# Replacements in a minibinder against the exosporium leader peptide

The target was the exosporium leader peptide from Bacillales.

Target sequence: MAQLIDFASQEVSIGQMSLPLNLPAGTEVLLTSIFLNIANANVEVELSATVGWEAQLSLLPLVPEVIFRIRRGGFTPASTLIFQTTDSVFLGAGNLIPVLTSDLTTSLQRSDSPDTPTIAGTYQQYFLTAQLSGTGGATINGPVTLLGSIIG

Starting binder sequence: NLAAAMAATAEEFADDPDQFLLYMEQMEASGIFDKLDPSIVSELRRAMDEYERSGGDEDGSEFIRRMRRILSQ

Predicted starting complex, target first:
Amino acid sequence: MAQLIDFASQEVSIGQMSLPLNLPAGTEVLLTSIFLNIANANVEVELSATVGWEAQLSLLPLVPEVIFRIRRGGFTPASTLIFQTTDSVFLGAGNLIPVLTSDLTTSLQRSDSPDTPTIAGTYQQYFLTAQLSGTGGATINGPVTLLGSIIG
Amino acid sequence: NLAAAMAATAEEFADDPDQFLLYMEQMEASGIFDKLDPSIVSELRRAMDEYERSGGDEDGSEFIRRMRRILSQ
């Protein structure tokens, strides 16, 4: 029978800390992180994230994309990638929207099976990042959540 | 050894002490500081407050080194 061994959560609400955050073009930016206590080898880590964001207004035909990633051990391009997903929205001059906001919620869920040998009391850190790609701009409004569960 | 993991993370912020401050404030808000020694927490809060009150006058590299020392004791 699987048991919950450890649980961690982090939430950054709208208007707290660094939010709202305008994403720079092409740069992976740290949103938040969590620590989990990896007590045993062969554990499964279930990761879940939710990010509220919007495409910046434009009358041009733009396709802002945001790449959301979960990394282990660091938040740089060299850091272990657990999962990524891309979300996008189309903006266009022919789509005249007077309240030109595209409020989006992107969700990520992924299991991670660390292949590191068992070291009791070892903490593992997971990072949630965002990177603007495509054309146009994006703002992380929040909430930003990152949850981790260790199942054994 | 949670403090050691946080100390290692501090090195990744060497060029952006203001972002490190925001990261640490997120960690404090999450409640993770409750898992640290109370004396370490007290020192962390003092260091963060002093850096923030300095309005950028305190050397950011010194701030990060101070925080790492506190987390490594």

All structures and effects on binding described here were computational predictions, not measurements.

## Trial 1: M6L and F13Y

M6L and F13Y altered the binder's first helix, where M6 rested on target F35 and F13 on target L30 and F75. After these replacements, the binder showed a predicted loss in affinity relative to the starting design, which remained the incumbent.

The variant could not be placed reliably on the target. Branched leucine may have fitted F35 poorly, or tyrosine's hydroxyl may have been unwelcome on a nonpolar patch.

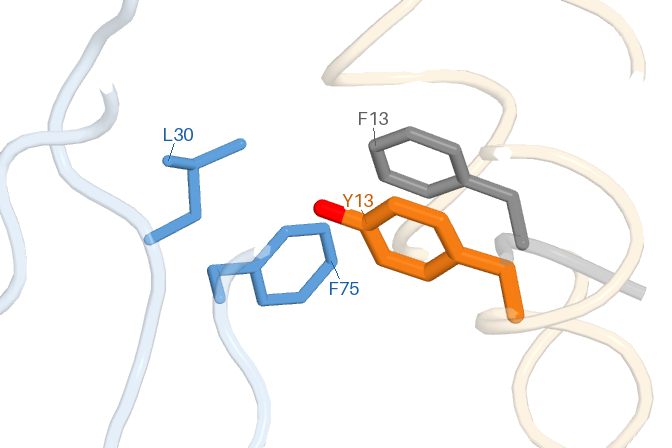
Binder replacement F13Y, with the old side chain in gray, the new one in orange, and target L30 and F75 in blue. The close-ups each come from a single predicted structure, whose polar contacts are dashed; the description keeps to bonds found in a majority of the models.

## Trial 2: E12G and A29L

Binder E12, in helix 1, grazed the target's G73–T76 loop, and binder A29, in helix 2, grazed target M17. Predicted binding by the E12G/A29L variant trailed that of the incumbent, and the pair was dropped.

No dependable binding mode emerged. Glycine's flexibility could have weakened the helix, while leucine could have crowded M17.

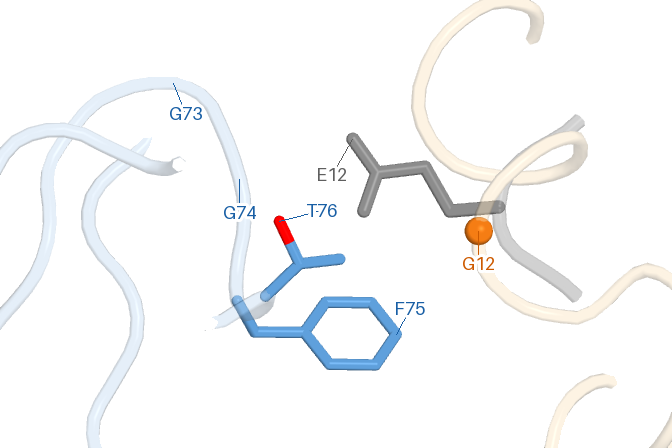
Binder E12G beside target G73, G74, F75 and T76.

## Trial 3: E12A and Q19N

E12A trimmed the binder side chain facing the target's G73–T76 loop, and Q19N shortened a helix 2 residue that brushed target L30. The pair likely made the binder looser than the incumbent, according to the prediction, and was discarded.

The variant's placement was uncertain. Alanine suits helices, so reduced reach at either position seemed a plausible cause, as did asparagine's poor helix propensity.

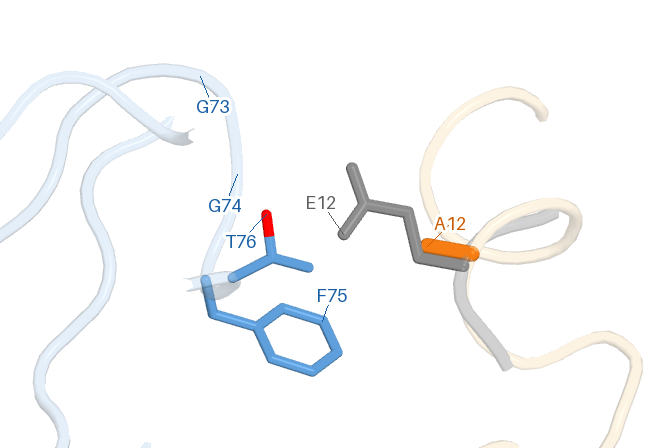
Binder E12A near target G73–T76, with the variant laid onto the earlier design's pose.

## Trial 4: L2M and Y23L

Binder L2, in helix 1, lay against target F35 and Y123, while binder Y23, in helix 2, hydrogen-bonded to target Q125. After L2M and Y23L, computed affinity fell below the incumbent's, and neither was kept.

The complex was too uncertain to assign contacts. Leucine could not supply tyrosine's hydrogen bond, although the more flexible methionine might also have contributed.

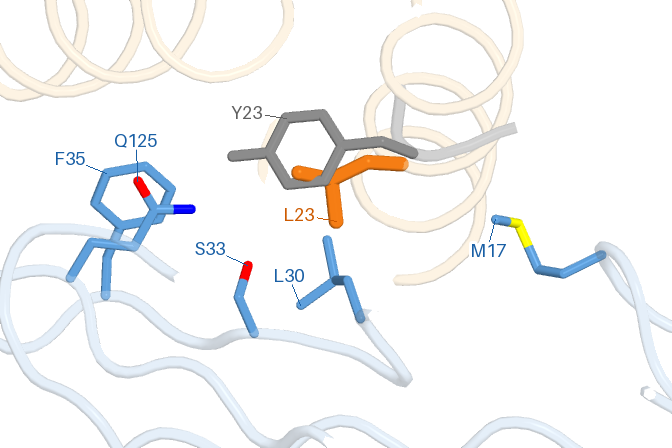
Binder Y23L with target M17, L30, S33, F35 and Q125.

## Trial 5: E12Q and L22I

E12Q exchanged the binder's carboxylate beside the target's G73–T76 loop for an amide. L22I reshaped a helix 2 residue that skimmed target M17 and S18. Modelled binding by this variant surpassed that of the incumbent, and both replacements were carried forward.

Binder Q12 hydrogen-bonded to the backbone of target G73 and F75 and packed against G74 and F75, while binder I22 settled on target S18. Unlike charged glutamate, glutamine can donate hydrogen bonds to backbone carbonyls. That probably suited the loop, though its share of the gain was not isolated.

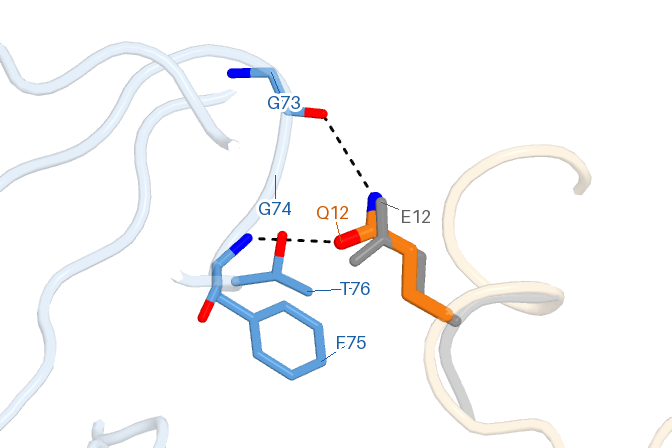
Binder E12Q with target G73, G74, F75 and T76.

## Trial 6: A5K and F13K

A5K and F13K put lysines into binder helix 1, where A5 contacted target F35 and F13 covered target L30 and F75. The pair was predicted to make a looser binder than the incumbent and was set aside.

No reliable pose was found. Both sites faced hydrophobic side chains, so the cost of burying charge was a likely cause.

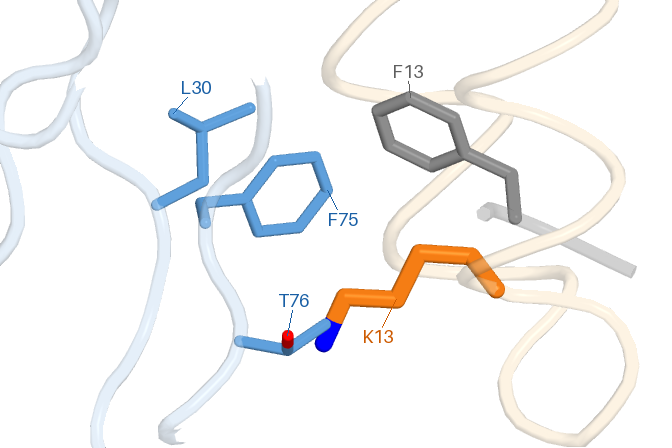
Binder F13K beside target L30, F75 and T76.

## Trial 7: E11D and Q19L

Binder E11, in helix 1, had no lasting target contact, and binder Q19 only just reached target L30. After E11D and Q19L, the binder showed a predicted gain in affinity over the incumbent and took its place.

Binder L19 packed against target F75, and binder T9 added packing against target Q125. Since D11 stayed off the interface, the likelier contributor was leucine extending the binder's hydrophobic face.

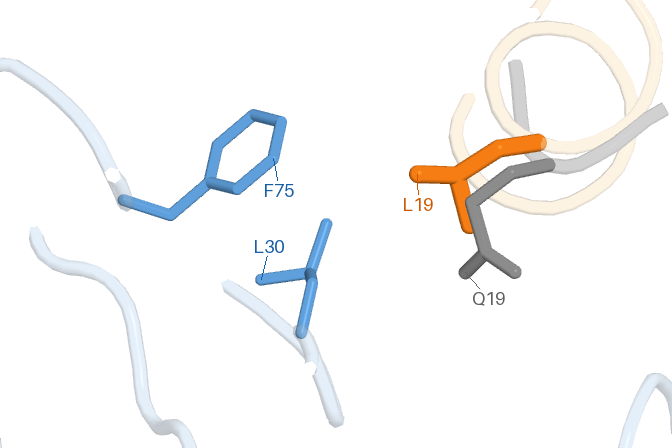
Binder Q19L with target L30 and F75.

## Trial 8: T9V and Q12E

In helix 1, binder T9 hydrogen-bonded to target Q125 and lay against Q125 and F127. Binder Q12 bonded to the backbone of target G73 and touched F75. Computed binding by the T9V/Q12E variant trailed that of the incumbent, which stood.

Binder V9 and E12 still met target F127 and F75, respectively, but the hydrogen bonds were gone. Each replacement preserved shape while removing a donor, suggesting that polar chemistry mattered at one or both sites.

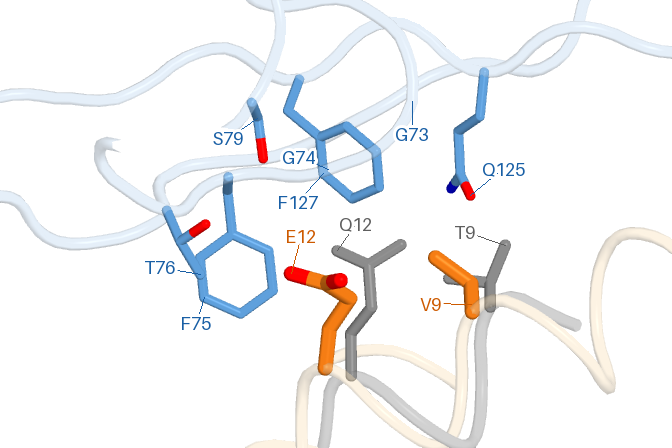
Binder Q12E and T9V with target G73–T76, S79, Q125 and F127.

## Trial 9: N1S and M27N

The binder's terminal N1 brushed target Y123, and its helix 2 residue M27 leaned on target F35. N1S with M27N yielded an expected tighter binder than the incumbent, and both were retained.

Binder S1 still only brushed Y123, and binder N27 lightly touched target Q10, S33, F35 and Q125. Binder Q12 gained packing against target G74 and T76, and binder I22 against target M17, while binder T9 lost its hydrogen bond and packing with target Q125. Removing methionine's bulk may have let the helices settle toward the target loops.

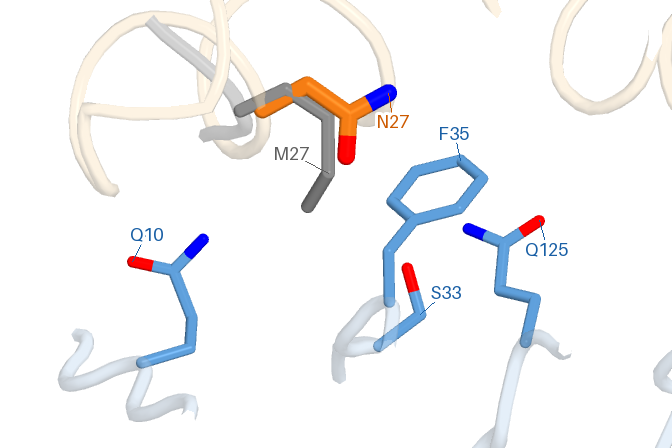
Binder M27N near target Q10, S33, F35 and Q125.

## Trial 10: F13Y and L19F

F13Y and L19F enlarged binder residues that rested on target F75, with F13 also meeting target L30. After these replacements, the binder showed a large predicted loss in affinity, and the incumbent was kept.

Binder Y13 hydrogen-bonded to the backbone of target F75 and packed against F75 and T76, but binder F19 found no stable contact. Binder Q12 lost its F75 backbone bond and its packing with target G74, and binder T9 left target F127. New packing by binder Y23 and Q26 evidently did not compensate. The added bulk probably crowded the space around F75.

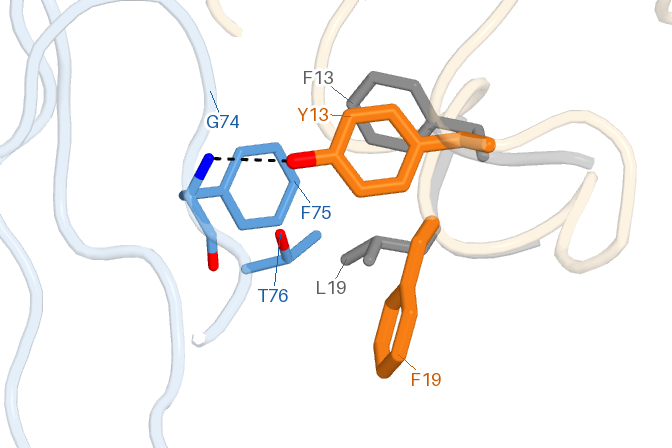
Binder F13Y and L19F near target G74, F75 and T76, with the old binder laid onto the new pose.

## Trial 11: Q12K and N27S

Binder Q12 held the target's G73–T76 loop through backbone hydrogen bonds and packing, whereas binder N27 only skimmed target Q10, S33, F35 and Q125. Predicted binding by the Q12K/N27S variant fell far behind that of the incumbent, and the pair was rejected.

The variant had no trustworthy placement. Lysine can donate hydrogen bonds, but its length and charge probably fitted the loop poorly. An effect of serine could not be excluded.

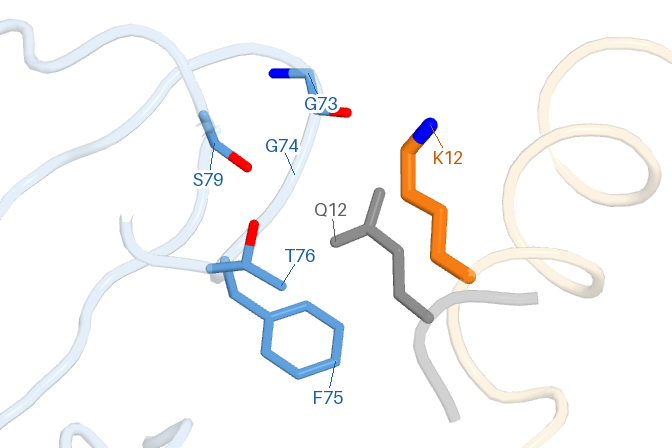
Binder Q12K beside target G73–T76 and S79.

## Trial 12: S1Q and Q12N

S1Q lengthened the binder residue grazing target Y123, and Q12N shortened the one bonded to the backbone of target G73 and F75. Together they were predicted to leave the binder looser than the incumbent, so neither was adopted.

Binder Q1 brushed target G121, T122 and Y123. Binder N12 kept only its packing against target F75, although binder T9 regained its hydrogen bond to target Q125. One methylene shorter, the amide apparently could not reach the loop's backbone.

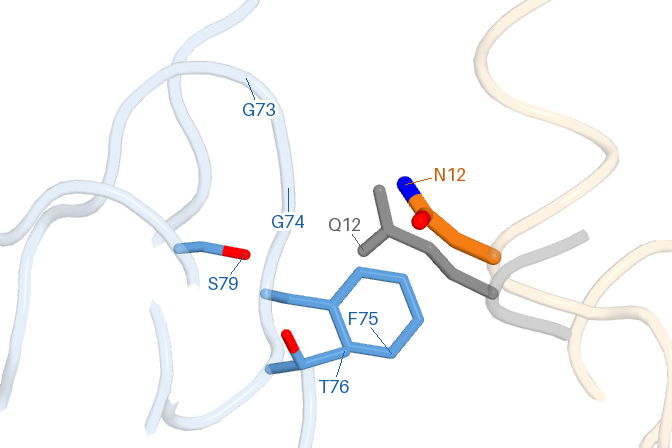
Binder Q12N beside target G73–T76 and S79.

## Trial 13: I32V and M48V

Binder I32, in a loop, lay against target F35, while binder M48, in helix 3, had no persistent target contact. After I32V and M48V, modelled affinity rose above the incumbent's, and the variant succeeded it.

Binder V32 kept the F35 contact, and V48 stayed off the interface. Binder T9 and S30 gained hydrogen bonds to target Q125 and Q10, respectively, and binder E25 gained packing against target M17. The benefit seemed indirect, perhaps from smaller side chains letting the helices reseat.

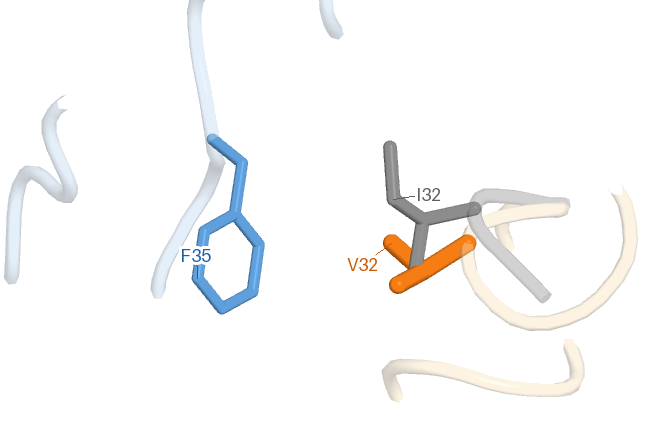
Binder I32V next to target F35.

## Trial 14: T9V and E25R

Binder T9 bonded to target Q125 and rested on F127, and binder E25, in helix 2, lay against target M17. Computed binding by the T9V/E25R variant trailed far behind that of the incumbent, which stayed.

Binder V9 merely grazed target G73 and Q125, and binder R25 held no steady contact. Binder Q12 lost its packing with target G74 and F75 and its F75 backbone bond, while binder Y23 picked up target F127. Either replacement could have shifted helix 1 away from the loop.

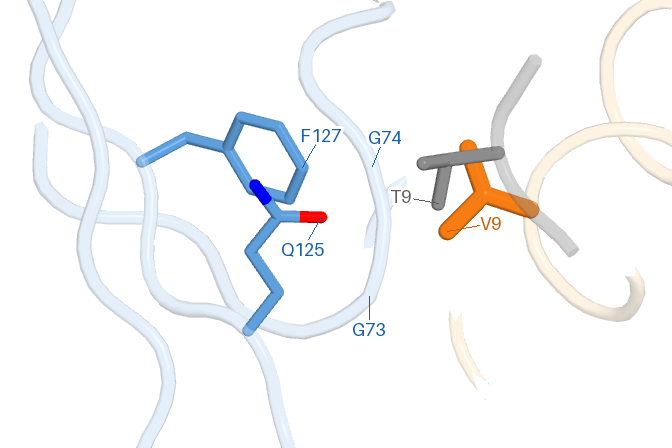
Binder T9V with target G73, G74, Q125 and F127.

## Trial 15: E25R and D57R

E25R reversed the binder's charge beside target M17, and D57R did so at a binder loop position off the interface. The pair gave an expected looser binder than the incumbent and was dropped.

Binder R25 still packed against M17, R57 made no lasting contact, and binder Q12 lost its packing with target T76. These small contact changes did not clearly explain the result.

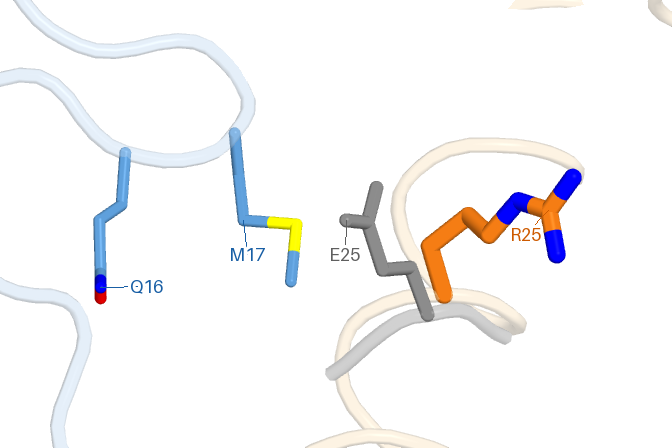
Binder E25R beside target Q16 and M17.

## Trial 16: E25R and E43Q

E25R, at the binder's contact with target M17, was paired with E43Q, at a helix 3 position off the interface. After these replacements, predicted affinity dropped far below that of the incumbent, which was retained.

Neither new residue engaged the target steadily, and binder Q12 again lost its packing with target T76. Losses with three different partners implicated E25R, perhaps through bulk or charge, though it was never tried alone.

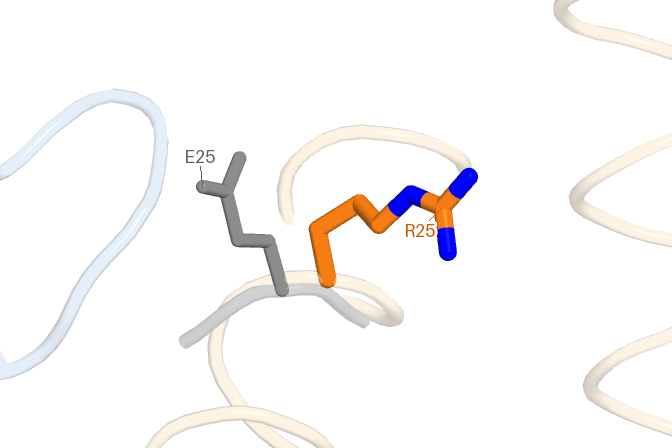
Binder E25R, with the old binder laid onto the new pose and no target residue close enough to draw.

## Trial 17: S42R and R68K

Binder S42, in helix 3, and R68, in helix 4, had no stable target contacts. Predicted binding by the S42R/R68K variant resembled that of the incumbent, which stayed in place.

Neither new side chain engaged the target, which probably explained the tolerance.

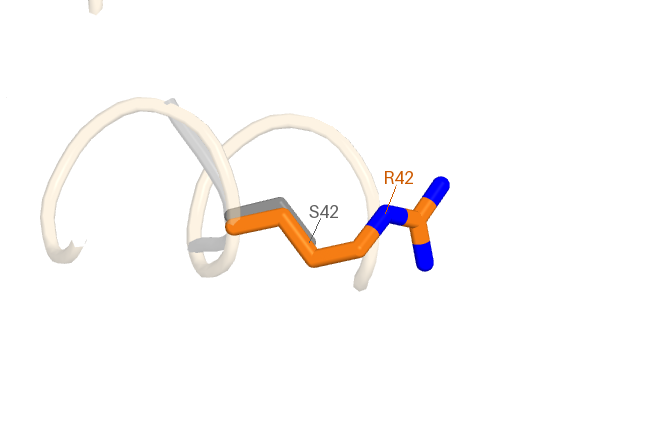
Binder S42R, with no target residue close enough to draw.

## The final design

The best design came from trial 13 and carried N1S, E11D, E12Q, Q19L, L22I, M27N, I32V and M48V. Its predicted binding was far better than the starting design's, and its interface was modelled with confidence.

Final binder sequence: SLAAAMAATADQFADDPDLFLIYMEQNEASGVFDKLDPSIVSELRRAVDEYERSGGDEDGSEFIRRMRRILSQ

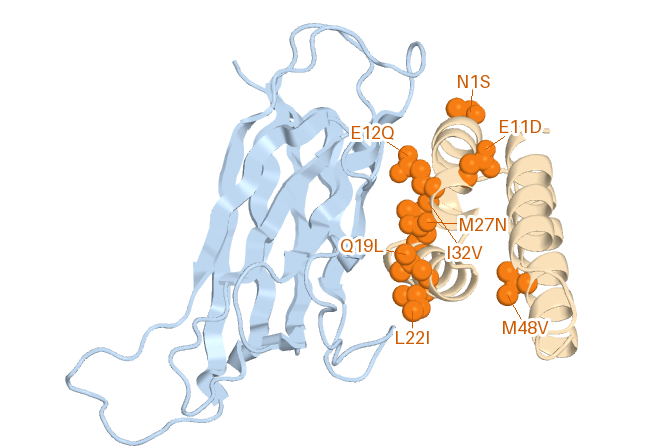
The final complex, with the target in pale blue, the binder in pale orange, and side chains that differ from the start as orange spheres.

## What this target wants from a binder

The predictions favored an interface carried by helices 1 and 2, with glutamine at binder position 12 offering a neutral amide long enough to bond to the backbone of target G73 and F75. They favored nonpolar cover for the target's hydrophobic patches: binder F13 and L19 on target L30 and F75, binder L2, A5, M6 and V32 around target F35, and binder I22, flanked by E25, on target M17.

The favored design also had polar anchors on the target's strands. Binder T9 and Y23 offered hydroxyls to target Q125, although the T9 bond came and went as designs improved. Binder Q26, never varied, bonded to target Q10, L31 and T32, and binder S30 to target Q10.

Because replacements came in pairs, individual preferences remained inferences. The predictions disfavored binders with shorter or charged residues at position 12, lysines at 5 and 13, extra bulk at 13 and 19, no hydroxyl at 9 or 23, or arginine at 25.